# Design review: a minibinder against lipoprotein LppU

Target sequence, LppU: MIRPATLALGAVLSMVAMSGCQSAPPAEPPGPNYAKIPDQFPDPATTTTAGAEEAPVGSCVKITGKRTNAAMVLTKCESPDATHRIVQRVVEPKDCVRDVDRRYYRNTPAGEWTACLDLYWANPGCLSITDEATRAVPCNDTTAPRRFRATNLVLNAPNGNMCTGYAHPIRRFTICTELVR

Starting binder sequence: GKFDLDEFFEEEFDDEVIEEIKEIAEKNGVDLGELAEKLKNMNDDEVIDELSKVHKKMDEKIMNYFYDALFKYLQ

Co-folded model of the target and the binder:
């Protein structure tokens, strides 16, 4: 006399395995986008066409080399290497809105231009920030010094006293950060 | 605040870079002593404007480093 119990058990296991391979979740849910400020806080006006190919507004970058010979390199904002976003392009560094995080100046034969930069606070990820360099690193990379991550975006922040981090009092927002142990 | 150019140089640059900046400034007709006196009574925006007037006579790599240092110092 034959019992069908063995066939039912085998079929159930096969369907479970197939179901496990059928739908992968999205690569990751969107985290907070601290590098994308709400539309009511717009990027400042760009005032030059010089450097438009080298420094397109809205692009992400990394900055490489020593402080004495820094080079700005375009990256995708999804790249793990991105450290800054170009929020504005102007002629001279003084023409950037005063509260940008960094400036990258070029004086080329084709024209003088400055990229006005904010730090790009990807999630997940950290920025290793020293006097000599800023690098995007995994937050658990203990070989990198002074690893910071963004913890909050405070809107309508008219001064720098809201938290430890990067205040933008003219554009009225602050990125709160913490040092990762 | 009051801006002290010598303090800025000492805090942001090593001696070798300071000497290079001074040599370039002199070659380009910038009197650093006169500039230092002028800056003492300026606020941060006035300092930035004044220093911006002289940068165009200097090497791009030096000016990029100088501006990075200046805006970090004034934070």
């Amino acid at each position: 006399m034959i019992r069908p119990a063995t066939l039912a058990l085998g079929a159930v296991l096969s369907m479970v395995a197939m179901s496990g391979c059928q739908s992968a979740p999205p690569a990751e849910p969107p985290g907070p986008n601290y590098a994308k400020i709400p539309d009511q806080f717009p990027d400042p006006a760009t005032t030059t066409t010089a450097g438009a190919e080298e420094a397109p507004v809205g692009s992400c970058v990394k900055i490489t080399g020593k402080r004495t010979n820094a080079a700005m390199v375009l990256t995708k904002c999804e790249s793990p290497d991105a450290t800054h976003r170009i929020v504005q392009r102007v002629v001279e560094p003084k023409d950037c809105v005063r509260d940008v995080d960094r400036r990258y100046y070029r004086n080329t034969p084709a024209g003088e231009w400055t990229a006005c930069l904010d730090l790009y606070w990807a999630n997940p990820g950290c920025l290793s920030i020293t006097d000599e360099a800023t690098r995007a690193v995994p937050c658990n990379d203990t070989t990198a010094p002074r690893r910071f991550r963004a913890t909050n975006l405070v809107l309508n922040a008219p001064n720098g006293n809201m938290c430890t981090g990067y205040a933008h009092p003219i554009r009225r927002f602050t990125i709160c950060t913490e040092l990762v142990r | 605040g009051k801006f002290d150019l010598d303090e800025f140089f000492e805090e942001e640059f090593d001696d070798e870079v300071i000497e290079e900046i001074k040599e370039i400034a002199e070659k380009n007709g910038v009197d650093l002593g006169e500039l230092a006196e002028k800056l003492k009574n300026m606020n941060d925006d006035e300092v930035i404007d004044e220093l911006s007037k002289v940068h165009k006579k200097m090497d791009e790599k030096i000016m990029n480093y100088f501006y990075d240092a200046l805006f970090k110092y004034l934070q």

Every structure and every effect on binding described here is a computed prediction rather than a measurement.

## Around the target's R106, R67 and R98

The first candidate carries V17I/E60P. The binder's V17, in helix 2, has no steady target contact, while its E60, in helix 5, lies against the target's R106, forms a salt bridge with it and hydrogen-bonds to the N107 backbone. For this binder, the pair is predicted to be binding-neutral, so the starting design remains the baseline. I17 only grazes the target's T68, and P60 its N107, suggesting that the glutamate's contacts are dispensable in this setting.

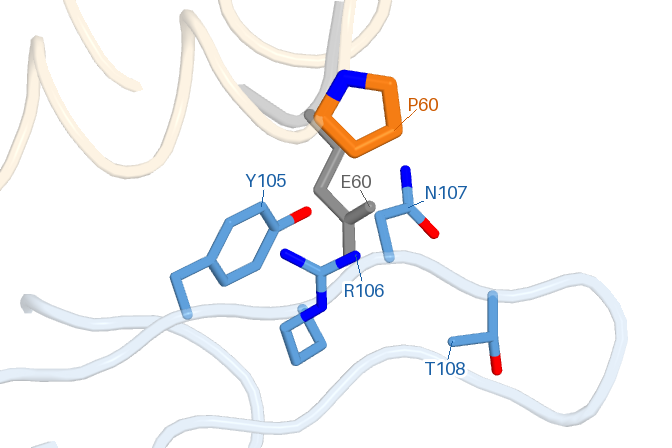
E60P beside the target's Y105, R106 and N107, with the old side chain gray, the new one orange and target residues blue. Only one of the repeated predictions is pictured each time, with dashes for its possible hydrogen bonds; the text goes by what most predictions agree on, which may be fewer bonds.

E12N replaces a helix 1 glutamate that forms a salt bridge with the target's R67. For this variant, we'd expect binding on par with the baseline's. N12 makes no lasting contact, so the bridge probably adds little, as is common for charge pairs that compete with water.

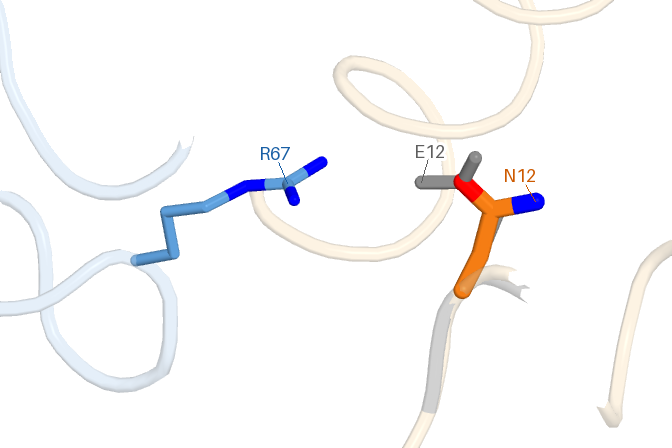
E12N and the target's R67.

D44E/E60P lengthens the binder's D44, a helix 4 partner of the target's R98, and again removes the glutamate facing the target's R106. The change is modelled as neutral for binding. E44 keeps the salt bridge, while P60 merely brushes the target's N107. The hydrogen bond from the binder's K61 to the target's N69 also disappears, at no evident net cost.

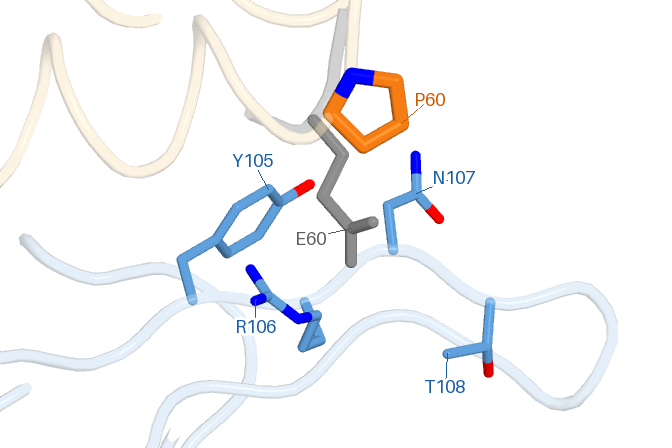
E60P with the target's Y105 through T108.

D44H alone takes away the acid that pairs with the target's R98. With it, the predicted affinity stays where it was. H44 has no steady contact, and the binder's neighbouring D45, which also pairs with that arginine, may make the lost bridge redundant.

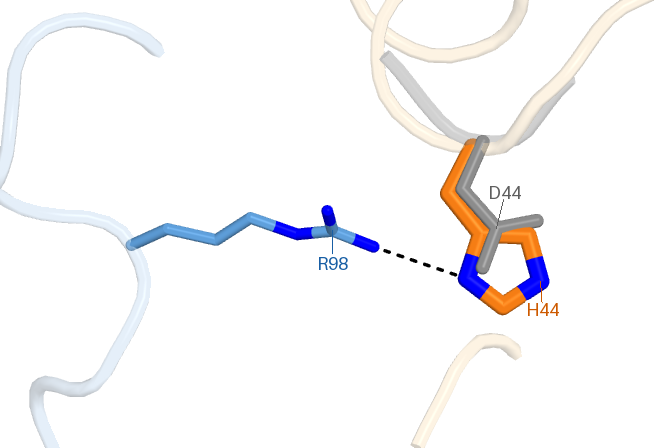
D44H and the target's R98.

## Around the target's E92, P93 and K94

D45P/I48P alters helix 4, where D45 pairs with the target's R98 and I48 rests against its K94 and R98. Our calculations indicate that these substitutions strongly disfavor complex formation. P45 scarcely reaches R98, P48 loses steady contact, and the binder's F71 leaves the target's P93. Prolines may distort the helix as well as remove packing, but their separate effects are unknown.

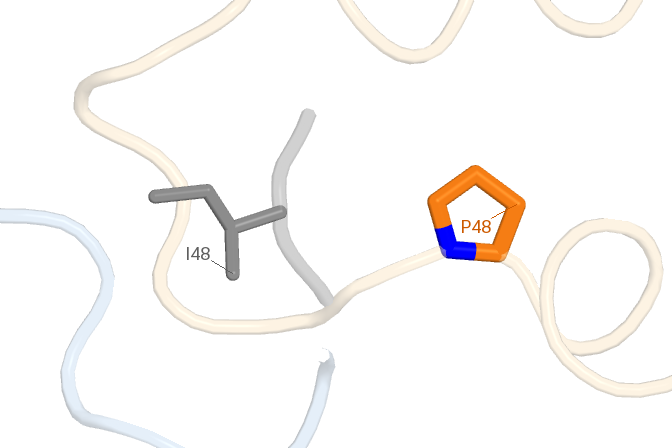
I48P, with the old binder superimposed on the new pose.

F71Y adds a hydroxyl to a helix 5 ring that sits against the target's P93 and R103. For this binder, it is computed to be binding-neutral. Y71 keeps the R103 contact but loses P93, so retaining an aromatic ring against the arginine may be enough here.

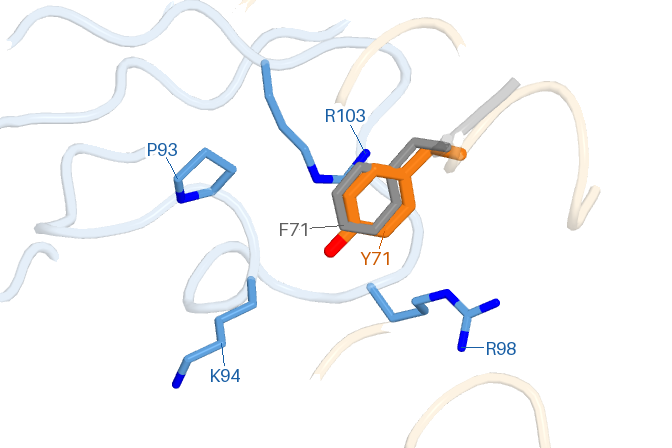
F71Y among the target's P93, K94, R98 and R103.

E10D shortens a helix 1 residue that has no consistent target contact. We'd expect this variant to bind about as well as the baseline. D10 likewise stays out of the interface and keeps the same charge, which probably explains the result.

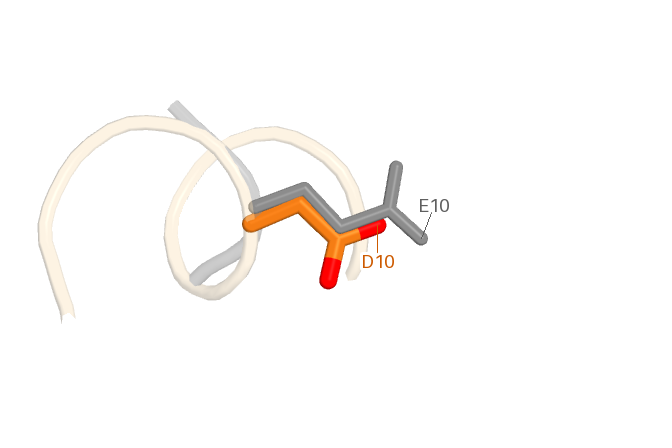
E10D, with no target residue near enough to be drawn.

I48S puts a small polar residue in place of the isoleucine lying against the target's K94 and R98. The change is predicted to hurt binding severely. S48 hardly reaches K94, and new contacts elsewhere, including a salt bridge from the binder's D49 to that lysine, do not compensate. Lysine and arginine have long hydrocarbon stems, and the isoleucine likely supplies hydrophobic packing against them that serine cannot.

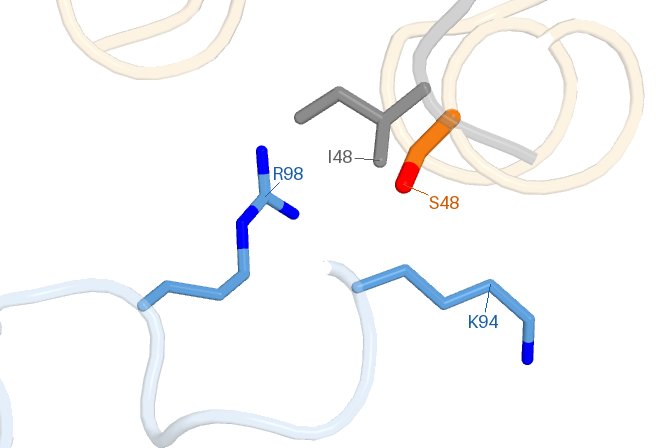
I48S with the target's K94 and R98.

S52E, a turn further along helix 4, replaces a serine that touches the target's K94. With it, the modelled affinity is essentially unchanged. E52 still lies against K94 but comes close to the target's E92, so attraction and repulsion may roughly cancel.

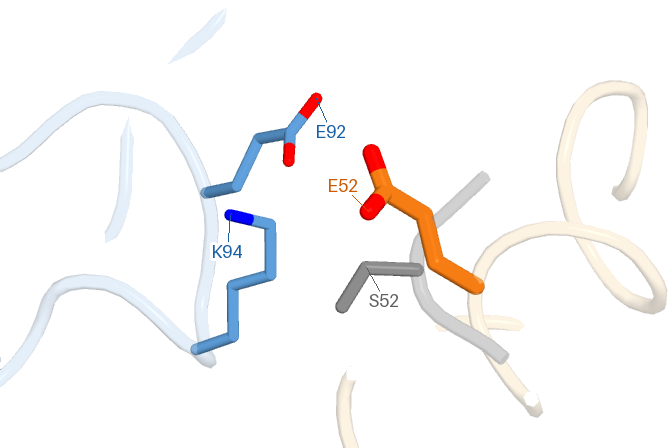
S52E with the target's E92 and K94.

H55Q replaces a helix 4 histidine that has no steady partner on the target. Our calculations indicate that it strongly favors complex formation, and it becomes the baseline, the first substitution carried forward. Q55 hydrogen-bonds to the target's E92 and E112. Its flexible amide probably reaches these carboxylates where the histidine ring could not, outweighing lost contacts from the binder's E12 and M63.

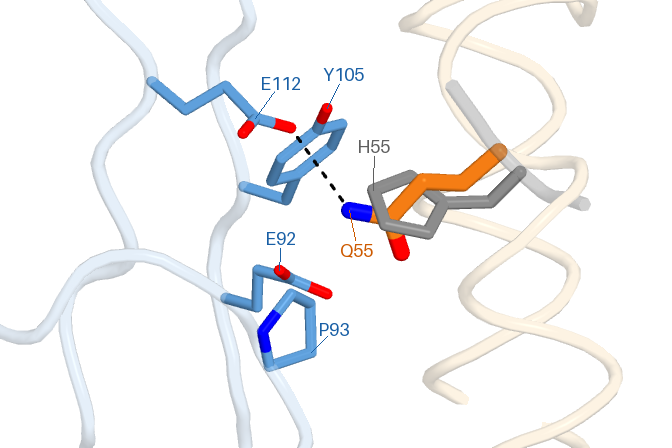
H55Q among the target's E92, P93, Y105 and E112.

## Helix 5 and its neighbours, along the target's R67 loop and R103 strand

V17I/Y65M changes V17, which now grazes the target's T68, and Y65, which leans from helix 5 on the target's R67 and T68. For this binder, the pair is predicted to help binding, and both substitutions join H55Q in the baseline. I17 now rests against T68, M65 keeps the tyrosine's partners, and the binder's E12 and F13 gain contacts with the target's R67. A larger branched residue and a flexible methionine may fit this loop more closely. Neither can take sole credit, since V17I otherwise appears only in the neutral pairing with E60P.

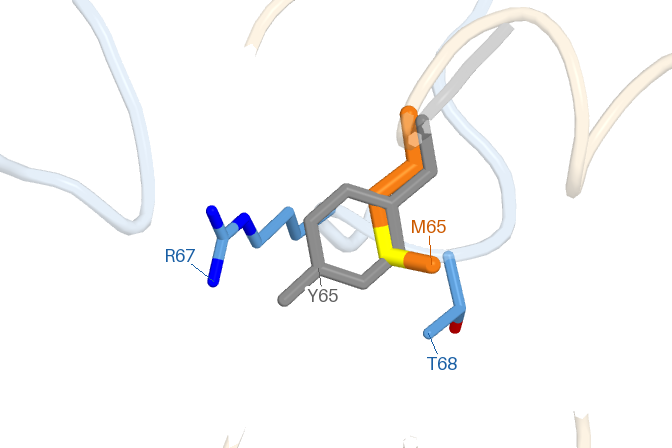
Y65M with the target's R67 and T68.

Y67G/F71I replaces helix 5 aromatics: Y67 sits on the target's P93, and F71 now contacts its P93, R98 and R103. For this variant, we'd expect binding far weaker than the baseline's. G67 has only glancing contacts, I71 retains just R103, and the binder's Q55 loses its hydrogen bond to the target's E92. Uncovering the proline is a plausible cause, though glycine may also loosen the helix.

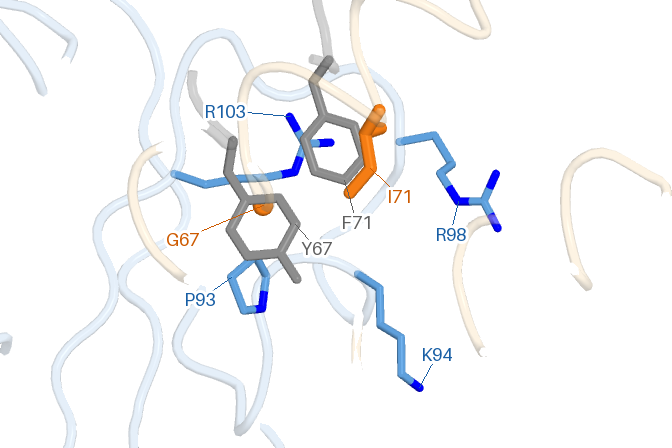
Y67G and F71I with the target's P93, K94, R98 and R103.

M65E/F71H exchanges the methionine on the target's R67 and T68 together with the phenylalanine on its P93, R98 and R103. The change is computed to hurt binding greatly. No reliable bound arrangement emerges, so contacts cannot explain the result. One possibility is that making both packing residues polar removes too much hydrophobic surface.

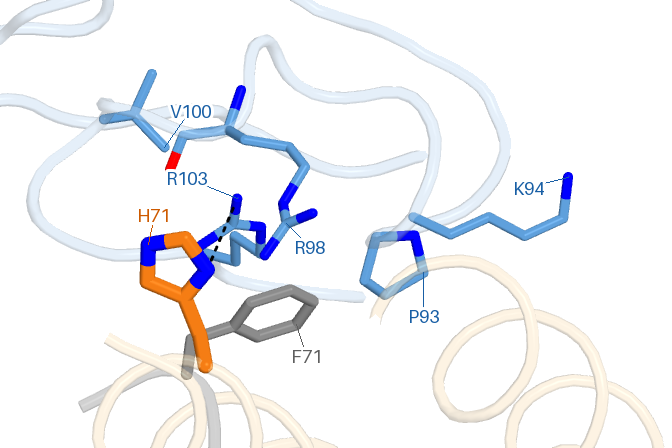
F71H with the target's P93, R98, V100 and R103.

E60P/D68E removes the glutamate engaging the target's R106 and N107 and lengthens D68, which touches and forms a salt bridge with the target's R102. With these substitutions, the predicted affinity falls sharply. P60 makes only faint contacts. E68 still touches R102 but pairs with the target's R67 instead, and the binder's Q55 lets go of the target's E92. The earlier tolerance of E60P casts suspicion on D68E, but the baseline has since changed, so either could be responsible.

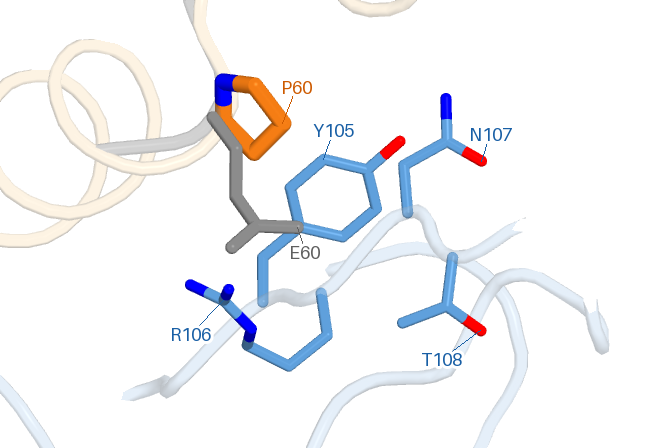
E60P alongside the target's Y105, R106, N107 and T108.

E20D/F71L shortens a helix 2 glutamate that just brushes the target's T68 and replaces the ring on its P93, R98 and R103. Our calculations indicate that the pair strongly disfavors complex formation. D20 has no steady contact, and L71, like I71, holds only R103. Tyrosine also keeps only R103, yet is tolerated in the starting design, so the flat ring itself may matter. A contribution from E20D cannot be excluded.

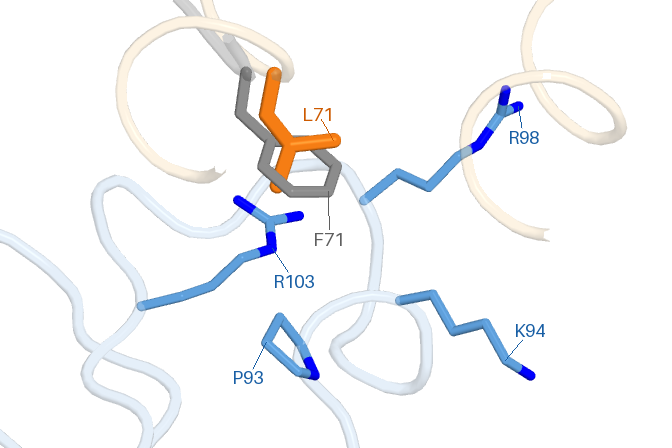
F71L among the target's P93, K94, R98 and R103.

## Around the target's N69, E92 and K94

Q55F/K61D replaces Q55, which hydrogen-bonds to the target's E92 and lies against its Y105, and K61, which touches and hydrogen-bonds to its N69. For this binder, the pair is predicted to hinder binding. F55 finds no steady contact, while D61 stays against N69, losing the hydrogen bond but gaining a salt bridge with the target's R106. Given the effect of H55Q, losing the glutamine is the likelier cause, though it is not isolated here.

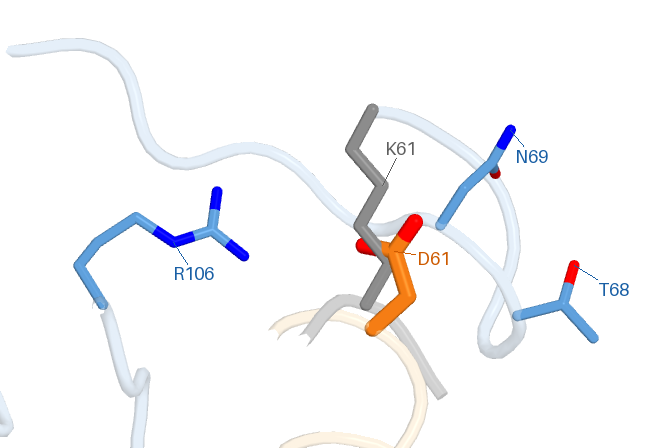
K61D with the target's T68, N69 and R106.

K61H/Y67F changes the lysine bonded to the target's N69 and strips the hydroxyl from the tyrosine on its P93. We'd expect this variant to bind more weakly than the baseline. Both new residues preserve the old contacts, which leaves no direct explanation. The cause may be indirect, as the binder's Q55 shifts its hydrogen bond from the target's E92 to Y105.

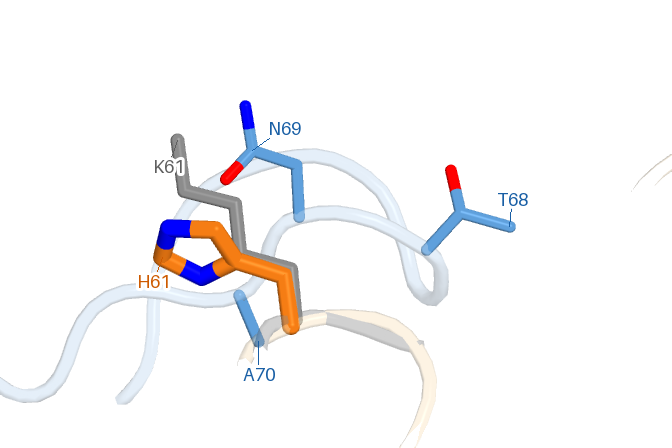
K61H with the target's T68, N69 and A70.

E20L/I48Q replaces the glutamate that grazes the target's T68 and the isoleucine resting on its K94. The change is modelled to hurt binding badly. L20 makes no steady contact, and Q48 only skims the target's K94 and R98. Although E20L may contribute, the result echoes I48S and suggests that even a longer polar side chain cannot replace the isoleucine's packing.

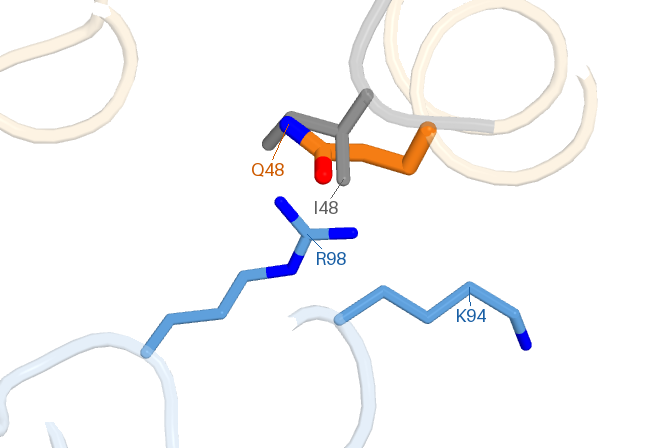
I48Q with the target's K94 and R98.

## The whole interface

The best design carries V17I/H55Q/Y65M. It is predicted to bind far better than the starting design, and its interface is modelled with confidence.

Final binder sequence: GKFDLDEFFEEEFDDEIIEEIKEIAEKNGVDLGELAEKLKNMNDDEVIDELSKVQKKMDEKIMNMFYDALFKYLQ

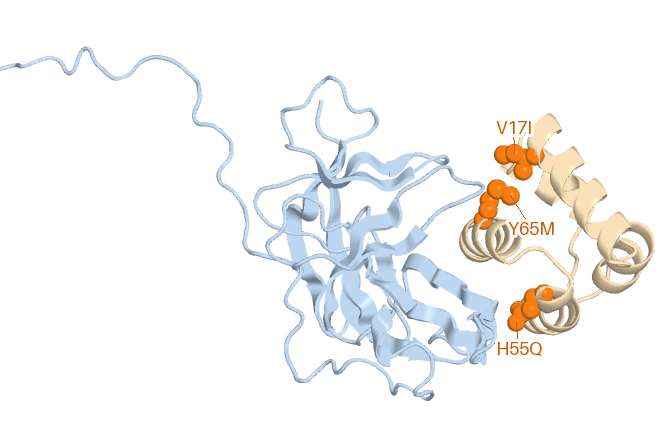
The final complex, with the target pale blue, the binder pale orange and side chains that differ from the start as orange spheres.

On binder helix 4, the predictions favor a hydrophobic isoleucine at 48 against the target's K94, and a glutamine at 55 that donates a hydrogen bond to the target's E92. These positions have the clearest support, because single substitutions isolate both. Every later candidate that loses the bond to E92 is predicted to bind more weakly.

On helix 5, the evidence comes mostly from paired substitutions. It favors aromatic rings at 67 and 71 over the target's P93 and R103, and M65 together with helix 2's I17 against the target's R67 and T68. Keeping the binder's K61, Y67 and D68 is the cautious choice, since even mild changes there appear in candidates with weaker predicted binding.

The predictions argue against polar residues at binder position 48, prolines at 45 and 48 together, and the tested pairs that put isoleucine, leucine or histidine at 71. The salt bridges from the binder's E12 and D44 each appear dispensable in the starting design, and new ones fail to rescue candidates that lose I48 or Q55. As modelled, LppU rewards close packing and a well-placed hydrogen bond more than extra charge pairs.